Student: The target is a protein of unknown function (DUF3310) from Mycobacteroides abscessus.

Target sequence: MTVAYDPVHRPLHYNNHPSGIECIEVTRLLCYDTGNATKYVWRRGDKGNPAQDLDKSLFYLADARNNVPECRYVPQRAVELLYRVAAAEPDPDAAKFYTAVAEMQWDAAEDAVRKLRAAFPV

Starting antibody Fv, numbered sequentially along each chain: VH: EVQLVQSGAEVKKPGESLKISCKGSGYISTSDRIGWVRQMPGKGLEWMGIIFLYSLRTRYSPSFQGQVTISADKSITTAYLQWSSLKASDTAMYYCARIAAGGGPGAIDLWGQGTLVTVSS VL: DIVMTQTPLSSPVTLGQPASISCRSSQSLLYKGEQNLFSWLQQRPGQPPRLLIYEASNRASGVPDRFSGSGAGTDFTLKISRVEAEDVGVYYCMQTMQVPITFGGGTKVEIK

Backbone model:
């Protein structure tokens, strides 16, 4: 007996991050904009619209860059967690995103989100 | 016990190349960062740049961009500072320092003993 | 770049008397209203720098309790309640909020 795969909803294998780390463990340590940008990469497609989630991520990265100097810092505990998340992340562009955030490389973080976004044209 | 051990003092002539090293002994995480700091004789501390051991990416202070090369060999937990052509104005003490990635002080918490570089004709 | 302005440049002190060193940053070093990304370093003569105070007010391991840090945001103070001979050296403030990391110009503490 097999459970039917529902392509409209998240595939069953997306319920947990392979690192064993929960999204909130990372995002609670980040400033608001960076936390939201990270959340939208992490949970992309949870409500069936990964393109929209990634557009929201880009919005928050841009807002942080332009308006919130505090968001340029990433706390040391978040860095440790983000590296572990990146190491376990199967999507190479998502892994690049988590590493870029950990290293406060904001251009690289944006580029990684744009690459993830490109998989969902329209 | 965690230490940063730097290579020995150097006496060089202008135009010569040089590569000095900073080796971690004890536990240094690949999540840590290694920075280089210059102290000219009788002067204060100057940040030169940083290398992230995880990615081997570097970030330089603007005044040192293109003047030195920071690198690392993470298999032996060693960071390097390199000049292709030394100048007399490069005479200084050079420190390596760790910024730990995990919990802790959120600062540079470990310093090497320093490497004196003397560049004279 | 974040500019760190440190005063005084020199602090000659009688043994057993207090010393006070100030540092001002060109922008706030307070992260999420909680964490000051500000440290004090001590450099004794002929030695490398060492971490003295982190997050504005926390003493690093092995630092005597006569050293105290205070302040938040842009204005920070290091106090030595009773200066001892071993406290002679140069003290630097440092910010780690942004790369490049920047230091104050240093304050020389010496016995008069």
């Amino acid at each position: 007996m097999t459970v039917a795969y529902d392509p409209v909803h998240r595939p069953l294998h997306y319920n947990n991050h392979p690192s064993g780390i929960e999204c909130i463990e990372v995002t609670r340590l980040l400033c608001y904009d960076t936390g939201n940008a990270t959340k939208y990469v992490w949970r992309r497609g949870d409500k069936g619209n990964p393109a929209q989630d990634l557009d929201k991520s880009l919005f928050y990265l841009a807002d942080a860059r332009n308006n919130v100097p505090e968001c340029r810092y990433v706390p040391q505990r978040a860095v440790e967690l983000l590296y572990r998340v990146a190491a376990a992340e199967p999507d190479p562009d998502a892994a690049k995103f988590y590493t870029a955030v950990a290293e406060m490389q904001w251009d690289a973080a944006e580029d990684a989100v744009r690459k993830l976004r490109a998989a969902f044209p329209v | 016990e965690v230490q940063l051990v730097q290579s020995g003092a150097e006496v060089k002539k202008p135009g010569e190349s040089l590569k000095i090293s900073c080796k971690g002994s004890g536990y240094i995480s690949t999540s840590d960062r290694i920075g280089w700091v210059r102290q000219m004789p009788g002067k204060g501390l100057e940040w030169m740049g940083i290398i992230f051991l995880y990615s081997l990416r570097t970030r330089y202070s603007p005044s040192f961009q293109g003047q030195v090369t920071i690198s690392a060999d993470k298999s032996i937990t060693t960071a390097y500072l390199q000049w292709s052509s030394l100048k007399a104005s490069d005479t200084a003490m050079y420190y390596c320092a760790r910024i730990a990635a995990g919990g802790g002080p959120g600062a540079i918490d470990l310093w090497g003993q320093g490497t004196l570089v003397t560049v004279s004709s | 770049d974040i500019v760190m302005t440190q005063t005084p440049l020199s602090s000659p002190v009688t043994l057993g008397q207090p010393a006070s060193i100030s540092c001002r940053s060109s922008q706030s070093l307070l992260y999420k209203g909680e964490q000051n990304l500000f440290s004090w370093l001590q450099q004794r003569p002929g030695q490398p720098p060492r971490l003295l105070i982190y997050e504005a007010s926390n003493r690093a391991s092995g630092v005597p309790d006569r050293f105290s840090g205070s302040g938040a945001g842009t204005d920070f103070t290091l106090k030595i309640s009773r200066v001892e001979a071993e406290d002679v050296g140069v003290y630097y403030c440092m910010q780690t909020m942004q790369v490049p990391i920047t230091f104050g110009g240093g304050t020389k503490v010496e016995i008069k």

All structures and outcomes here are computed, not measured.

What would you expect from light-chain K32F?

Tutor: Expect much weaker binding. Light-chain Lys32 hydrogen-bonds to the target's backbone at Arg28 and Leu30, rests against Leu30, and bonds through its own backbone to Glu70. With phenylalanine, the antibody cannot be placed reliably. The ring has no hydrogen-bond donor, which may explain the loss. The starting design remains the incumbent.

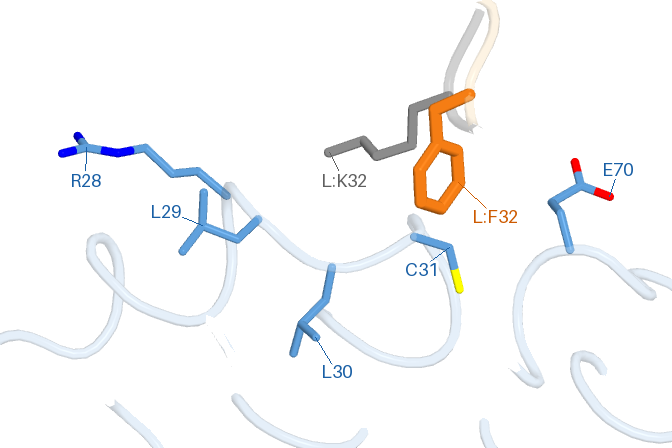
Light-chain K32F, with the old side chain gray, the new one orange, and target Arg28, Leu30 and Glu70 blue. Only one of the repeated predictions is pictured each time, with dashes for its possible hydrogen bonds; the text goes by what most predictions agree on, which may be fewer bonds.

Student: How does heavy-chain R57N compare with the incumbent?

Tutor: It is predicted to outperform it. In CDR-H2, arginine lies against target Gln105, whereas asparagine hydrogen-bonds to target Glu103. The shorter amide seems well placed to donate to that carboxylate, as heavy-chain Ser55 already does. This variant becomes the incumbent.

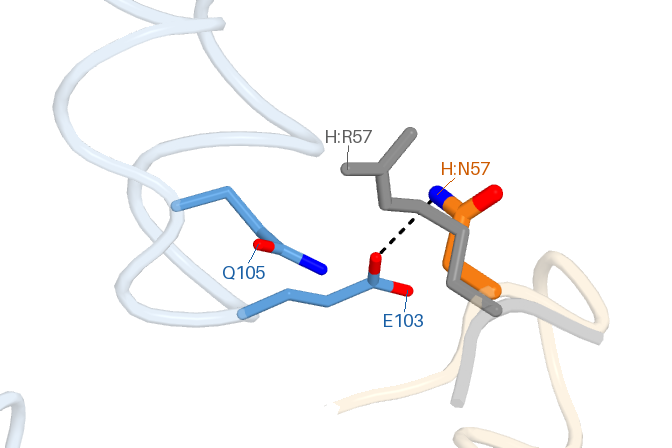
Heavy-chain R57N beside target Glu103 and Gln105.

Student: Would heavy-chain S31D with light-chain L37V bind more weakly or more strongly?

Tutor: More strongly, by prediction. Heavy-chain Asp31 keeps serine's contact with target Tyr83 and adds a salt bridge to target Arg84. Light-chain Val37 meets target Tyr73, as leucine does. Elsewhere, heavy-chain Arg33 and Tyr54 gain hydrogen bonds to the target's backbone at Ala102 and Ala87, respectively, and light-chain Met97 picks up Tyr73. The charge pair plausibly helps, but neither mutation is tested alone. Both carry forward.

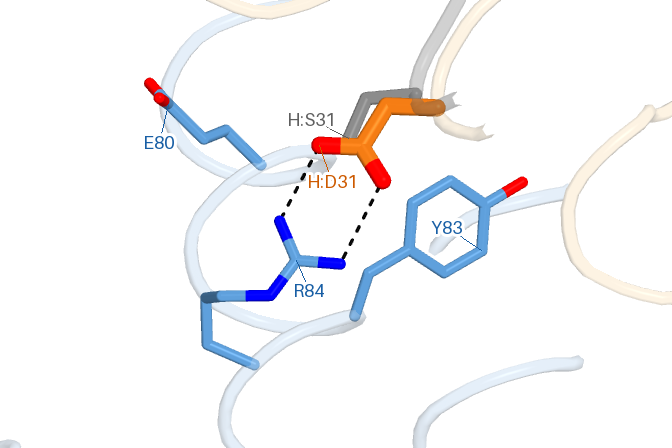
Heavy-chain S31D beside target Glu80, Tyr83 and Arg84.

Student: Is binding preserved, improved or reduced after heavy-chain R33W with light-chain M97F?

Tutor: Greatly reduced, according to the prediction. In the incumbent, heavy-chain Arg33 bonds to the backbone of target Ala102, and light-chain Met97 leans on target Tyr73. The variant has no dependable pose. Both mutations replace flexible side chains with rigid rings, and this round cannot apportion the blame.

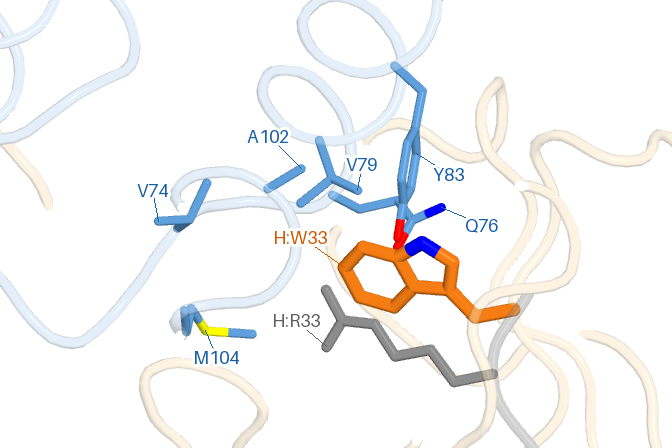
Heavy-chain R33W beside target Gln76, Tyr83 and Ala102.

Student: Assume heavy-chain F52Y and light-chain Q27V are introduced. Is binding predicted to drop?

Tutor: Yes, it is predicted to drop sharply. Heavy-chain Phe52 sits against target Glu103, while light-chain Gln27 only grazes target Pro69. The variant's placement is uncertain, so its contacts are unknown. The added hydroxyl at the more engaged position is the likelier culprit, though that is an inference.

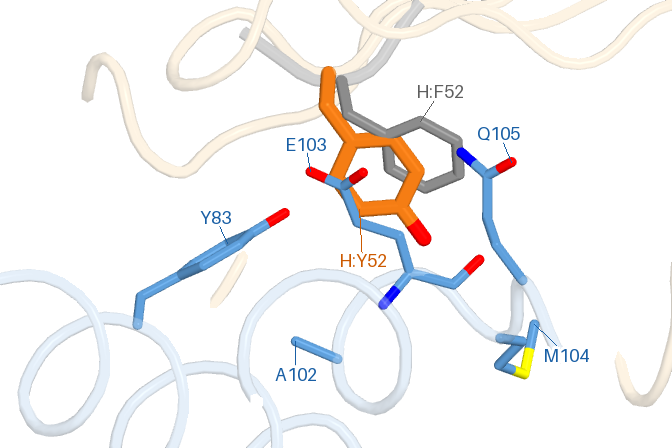
Heavy-chain F52Y overlaid on the incumbent's pose, near target Tyr83 and Glu103.

Student: What does heavy-chain G106T with light-chain Y31F do to the interaction?

Tutor: Nothing notable; the modelled interaction holds. In CDR-H3, Thr106 packs against and hydrogen-bonds to target Gln76, which glycine hardly reaches. Light-chain Phe31 gives up tyrosine's bonds to the target's backbone at Leu29 and Cys31, but keeps its packing with Glu70, Tyr73 and Pro75 and adds Leu30 and Cys31. Gains and losses may cancel, or each may be small. The incumbent stays.

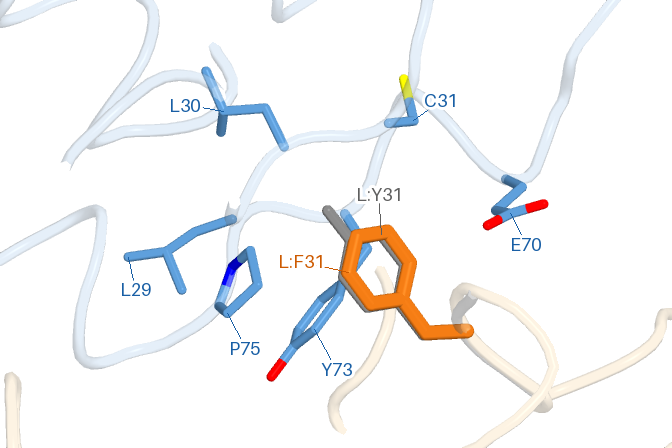
Light-chain Y31F beside target Leu29, Cys31, Tyr73 and Pro75.

Student: What would you expect from heavy-chain R33W alone?

Tutor: Expect far weaker binding. Arginine's hydrogen bond to the backbone of target Ala102 gives way to a complex with no trustworthy arrangement, perhaps because the broad indole does not fit. This mutation is enough to account for the earlier result with light-chain M97F, whose own effect remains unknown.

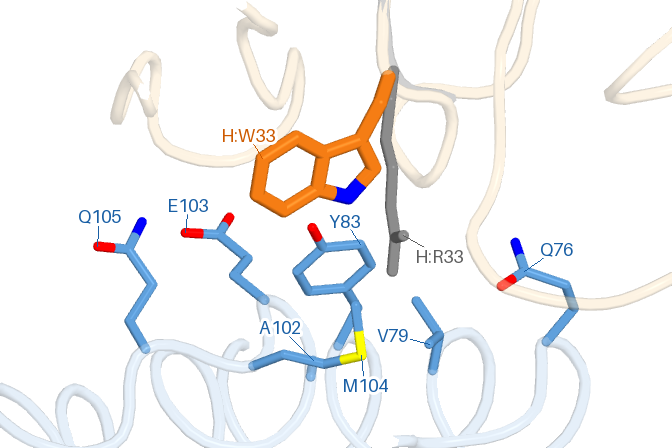
Heavy-chain R33W overlaid on the incumbent's pose, near target Val79, Tyr83 and Ala102.

Student: How does heavy-chain Y54V with heavy-chain G102N compare with the incumbent?

Tutor: It is predicted to underperform. Heavy-chain Val54 keeps target Tyr83 but loses tyrosine's packing with Thr99 and its bond to the Ala87 backbone. Heavy-chain Asn102 trades glycine's backbone bond with target Gln76 for packing and a hydrogen bond at Glu80. The salt bridge from heavy-chain Asp31 to target Arg84 also disappears. Valine may be too short to span its patch, but either mutation could contribute.

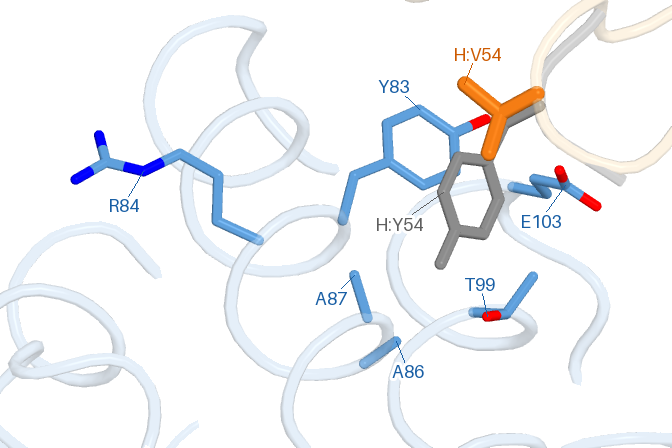
Heavy-chain Y54V beside target Tyr83, Ala87 and Thr99.

Student: Would heavy-chain R33Q with heavy-chain Y54F bind more weakly or more strongly?

Tutor: Probably neither; predicted binding is roughly equal. Heavy-chain Gln33 loses the bond to target Ala102 and only brushes target Gln76, against which heavy-chain Ile99 now settles. Heavy-chain Phe54 loses the bond to target Ala87 but still covers Tyr83 and Thr99, suggesting that the ring matters more than its hydroxyl. Neither mutation is kept.

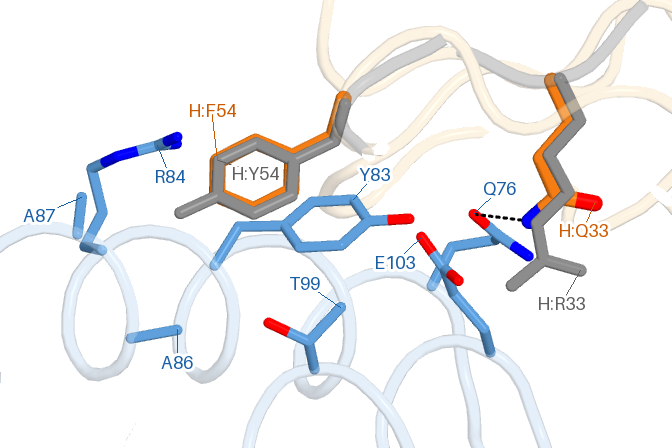
Heavy-chain Y54F and R33Q beside target Gln76, Tyr83 and Thr99.

Student: Is binding preserved, improved or reduced after heavy-chain F52N with heavy-chain Y54F?

Tutor: Predicted binding is severely reduced. The incumbent's Phe52 rests on target Glu103 and its Tyr54 on target Tyr83 and Thr99, but the variant finds no convincing placement. Since Y54F is tolerated in the previous round, suspicion falls on losing the ring at heavy-chain position 52.

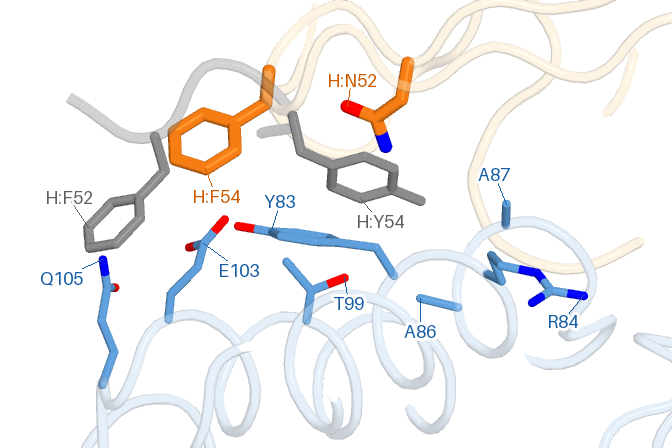
Heavy-chain Y54F and F52N beside target Tyr83, Thr99 and Glu103.

Student: Assume heavy-chain G102A and light-chain V37I are introduced. Is binding predicted to drop?

Tutor: No, it is predicted to stay level. Heavy-chain Ala102 exchanges glycine's backbone bond with target Gln76 for packing against Glu80. Heavy-chain Arg33 switches its hydrogen bond from the target's Ala102 to Gln76. Light-chain Ile37, like valine, touches target Tyr73. These small additions of bulk appear to be accommodated, and the incumbent stands.

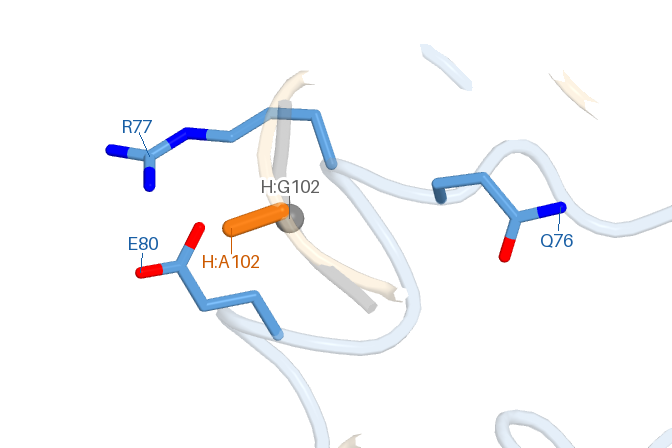
Heavy-chain G102A beside target Gln76, Arg77 and Glu80.

Student: What does heavy-chain R33Q with light-chain Y31F do to the interaction?

Tutor: Little; the computed interaction holds. Heavy-chain Gln33 again forgoes the bond to target Ala102 and skims Gln76. Light-chain Phe31 lacks the bonds to target Leu29 and Cys31 but stays nestled against Leu30, Cys31, Glu70, Tyr73 and Pro75. Those hydrogen bonds look dispensable, though neither mutation carries forward.

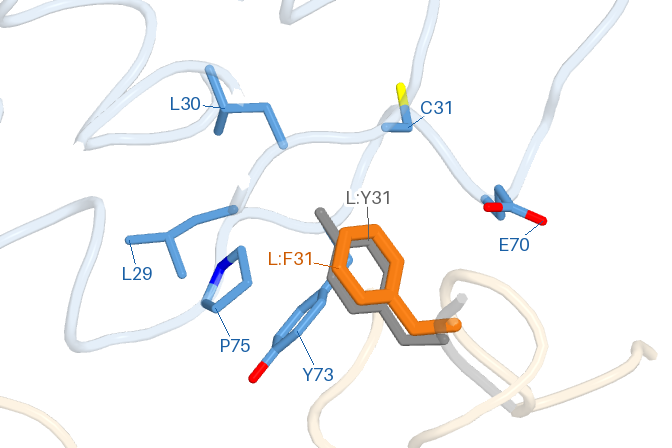
Light-chain Y31F beside target Leu30, Cys31, Glu70 and Tyr73.

Student: What would you expect from heavy-chain I99R?

Tutor: Expect much weaker binding. Ile99 in CDR-H3 scarcely contacts target Gln76. With arginine the antibody shifts, and the new side chain just reaches target His17, Pro18 and Gly20. Heavy-chain Arg33, Tyr54 and Gly102 lose their respective bonds to target Ala102, Ala87 and Gln76. A long, charged residue here apparently cannot fit without disturbing the wider interface.

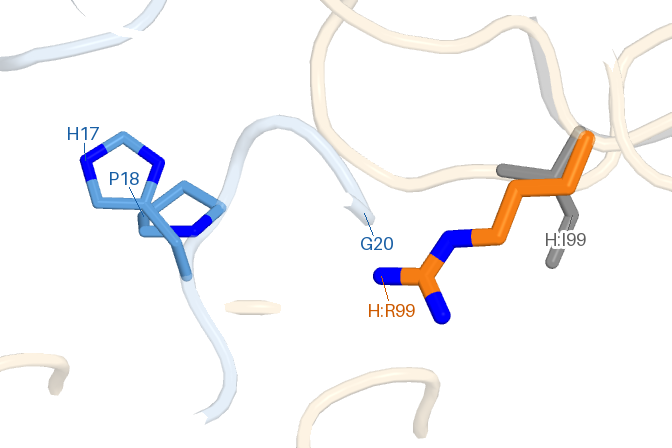
Heavy-chain I99R, with the old binder overlaid on the new pose, near target His17, Pro18 and Gly20.

Student: How does heavy-chain R33Y with light-chain K32R compare with the incumbent?

Tutor: It is predicted to fall far short. Heavy-chain Arg33 and light-chain Lys32 both bond to the target's backbone, the former at Ala102 and the latter at Arg28 and Leu30. No reliable structure emerges for the variant. Tyrosine may share tryptophan's difficulty at heavy-chain position 33, but the bulkier light-chain arginine could also hurt despite keeping the charge.

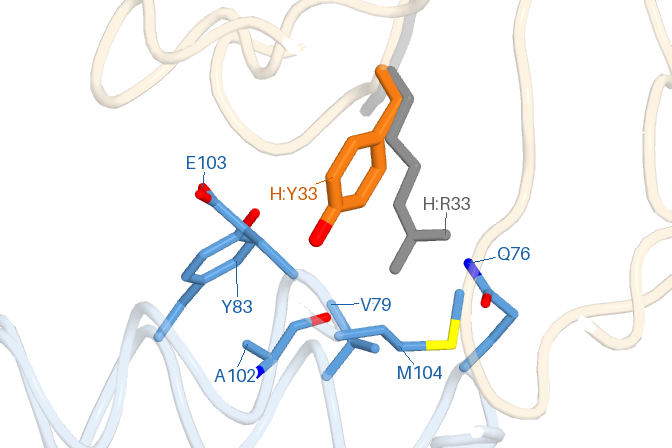
Heavy-chain R33Y overlaid on the incumbent's pose, near target Gln76, Tyr83 and Ala102.

Student: Would heavy-chain Y54F with light-chain M97G bind more weakly or more strongly?

Tutor: About equally, by prediction. Heavy-chain Phe54 drops the bond to target Ala87 but lies against Tyr83, Ala86 and Thr99. Light-chain Gly97 replaces methionine's packing on target Tyr73 with glancing contacts to Arg72, Tyr73 and Met104, and heavy-chain Arg59 loses its packing with target Gln105. The methionine seems nonessential here. The incumbent is unchanged.

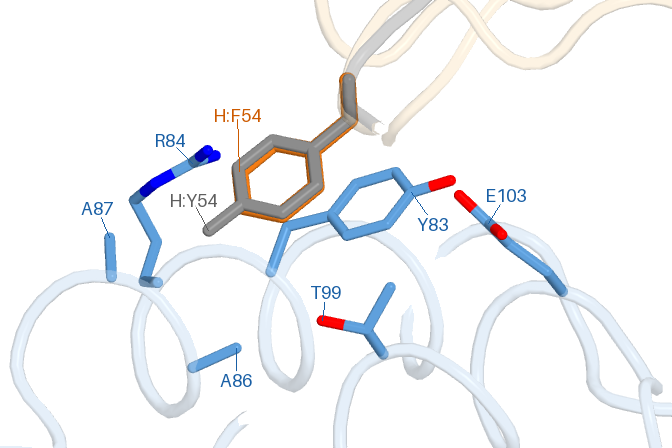
Heavy-chain Y54F beside target Tyr83, Ala86 and Thr99.

Student: Is binding preserved, improved or reduced after heavy-chain N57H with heavy-chain I99V?

Tutor: It is expected to be greatly reduced. Heavy-chain Asn57 hydrogen-bonds to target Glu103, while heavy-chain Ile99 hardly meets target Gln76. The variant's pose is too uncertain to read. Histidine may fit poorly where the amide sits, but shortening isoleucine could also alter CDR-H3.

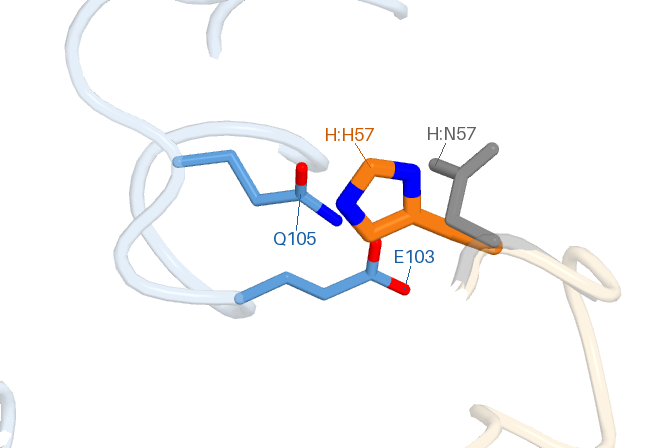
Heavy-chain N57H overlaid on the incumbent's pose, near target Glu103 and Gln105.

Student: Assume heavy-chain N57K and heavy-chain T58H are introduced. Is binding predicted to drop?

Tutor: Yes, the predicted drop is steep. Heavy-chain Asn57 bonds to target Glu103, and heavy-chain Thr58 lightly touches target Gln105. The variant yields no credible pose. Lysine might seem a natural partner for glutamate, but asparagine also beats arginine here, so geometry may count for more than charge. T58H could contribute too.

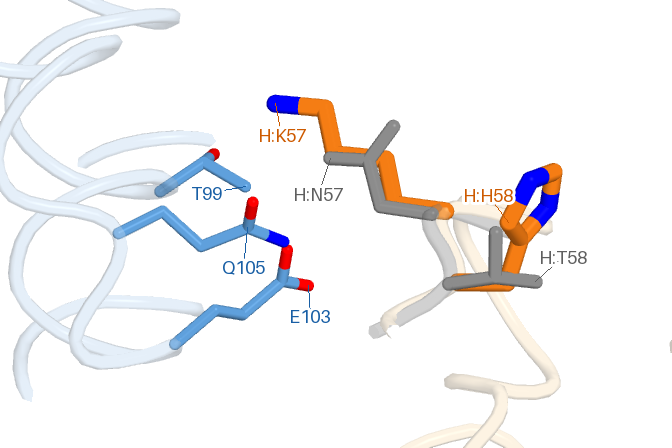
Heavy-chain N57K and T58H overlaid on the incumbent's pose, near target Thr99, Glu103 and Gln105.

Student: Which design comes out best overall?

Tutor: The one carrying heavy-chain S31D and R57N with light-chain L37V. It is predicted to bind far better than the start, with a confidently modelled interface.

Its sequence: VH: EVQLVQSGAEVKKPGESLKISCKGSGYISTDDRIGWVRQMPGKGLEWMGIIFLYSLNTRYSPSFQGQVTISADKSITTAYLQWSSLKASDTAMYYCARIAAGGGPGAIDLWGQGTLVTVSS VL: DIVMTQTPLSSPVTLGQPASISCRSSQSLLYKGEQNVFSWLQQRPGQPPRLLIYEASNRASGVPDRFSGSGAGTDFTLKISRVEAEDVGVYYCMQTMQVPITFGGGTKVEIK

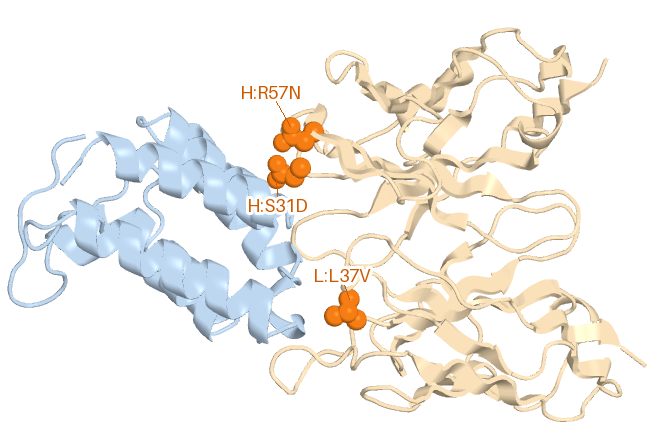
The final complex, with the target pale blue, the binder pale orange, and side chains that differ from the start as orange spheres.

Student: What does this target want from a binder?

Tutor: On the heavy chain, the predictions favor compact hydrogen-bond donors, Asn57 alongside Ser55, at target Glu103, with Phe52 packed against it. They favor tyrosine or phenylalanine at heavy-chain position 54, spanning the target's helical residues Tyr83 and Thr99. Heavy-chain Asp31 opposite target Arg84 also looks useful, though it is only tested in a pair.

On the light chain, they favor Lys32 bonding to the target's backbone at Arg28 and Leu30, an aromatic ring at position 31, and valine or isoleucine at position 37 against target Tyr73. The hydroxyls of light-chain Tyr31 and heavy-chain Tyr54 appear optional, and heavy-chain position 33 accepts flexible, polar arginine or glutamine.

The clearest mutations to avoid are light-chain K32F and heavy-chain R33W and I99R. With less certainty, because the evidence comes from paired mutations, the predictions also disfavor heavy-chain R33Y and replacing heavy-chain Phe52 or Asn57.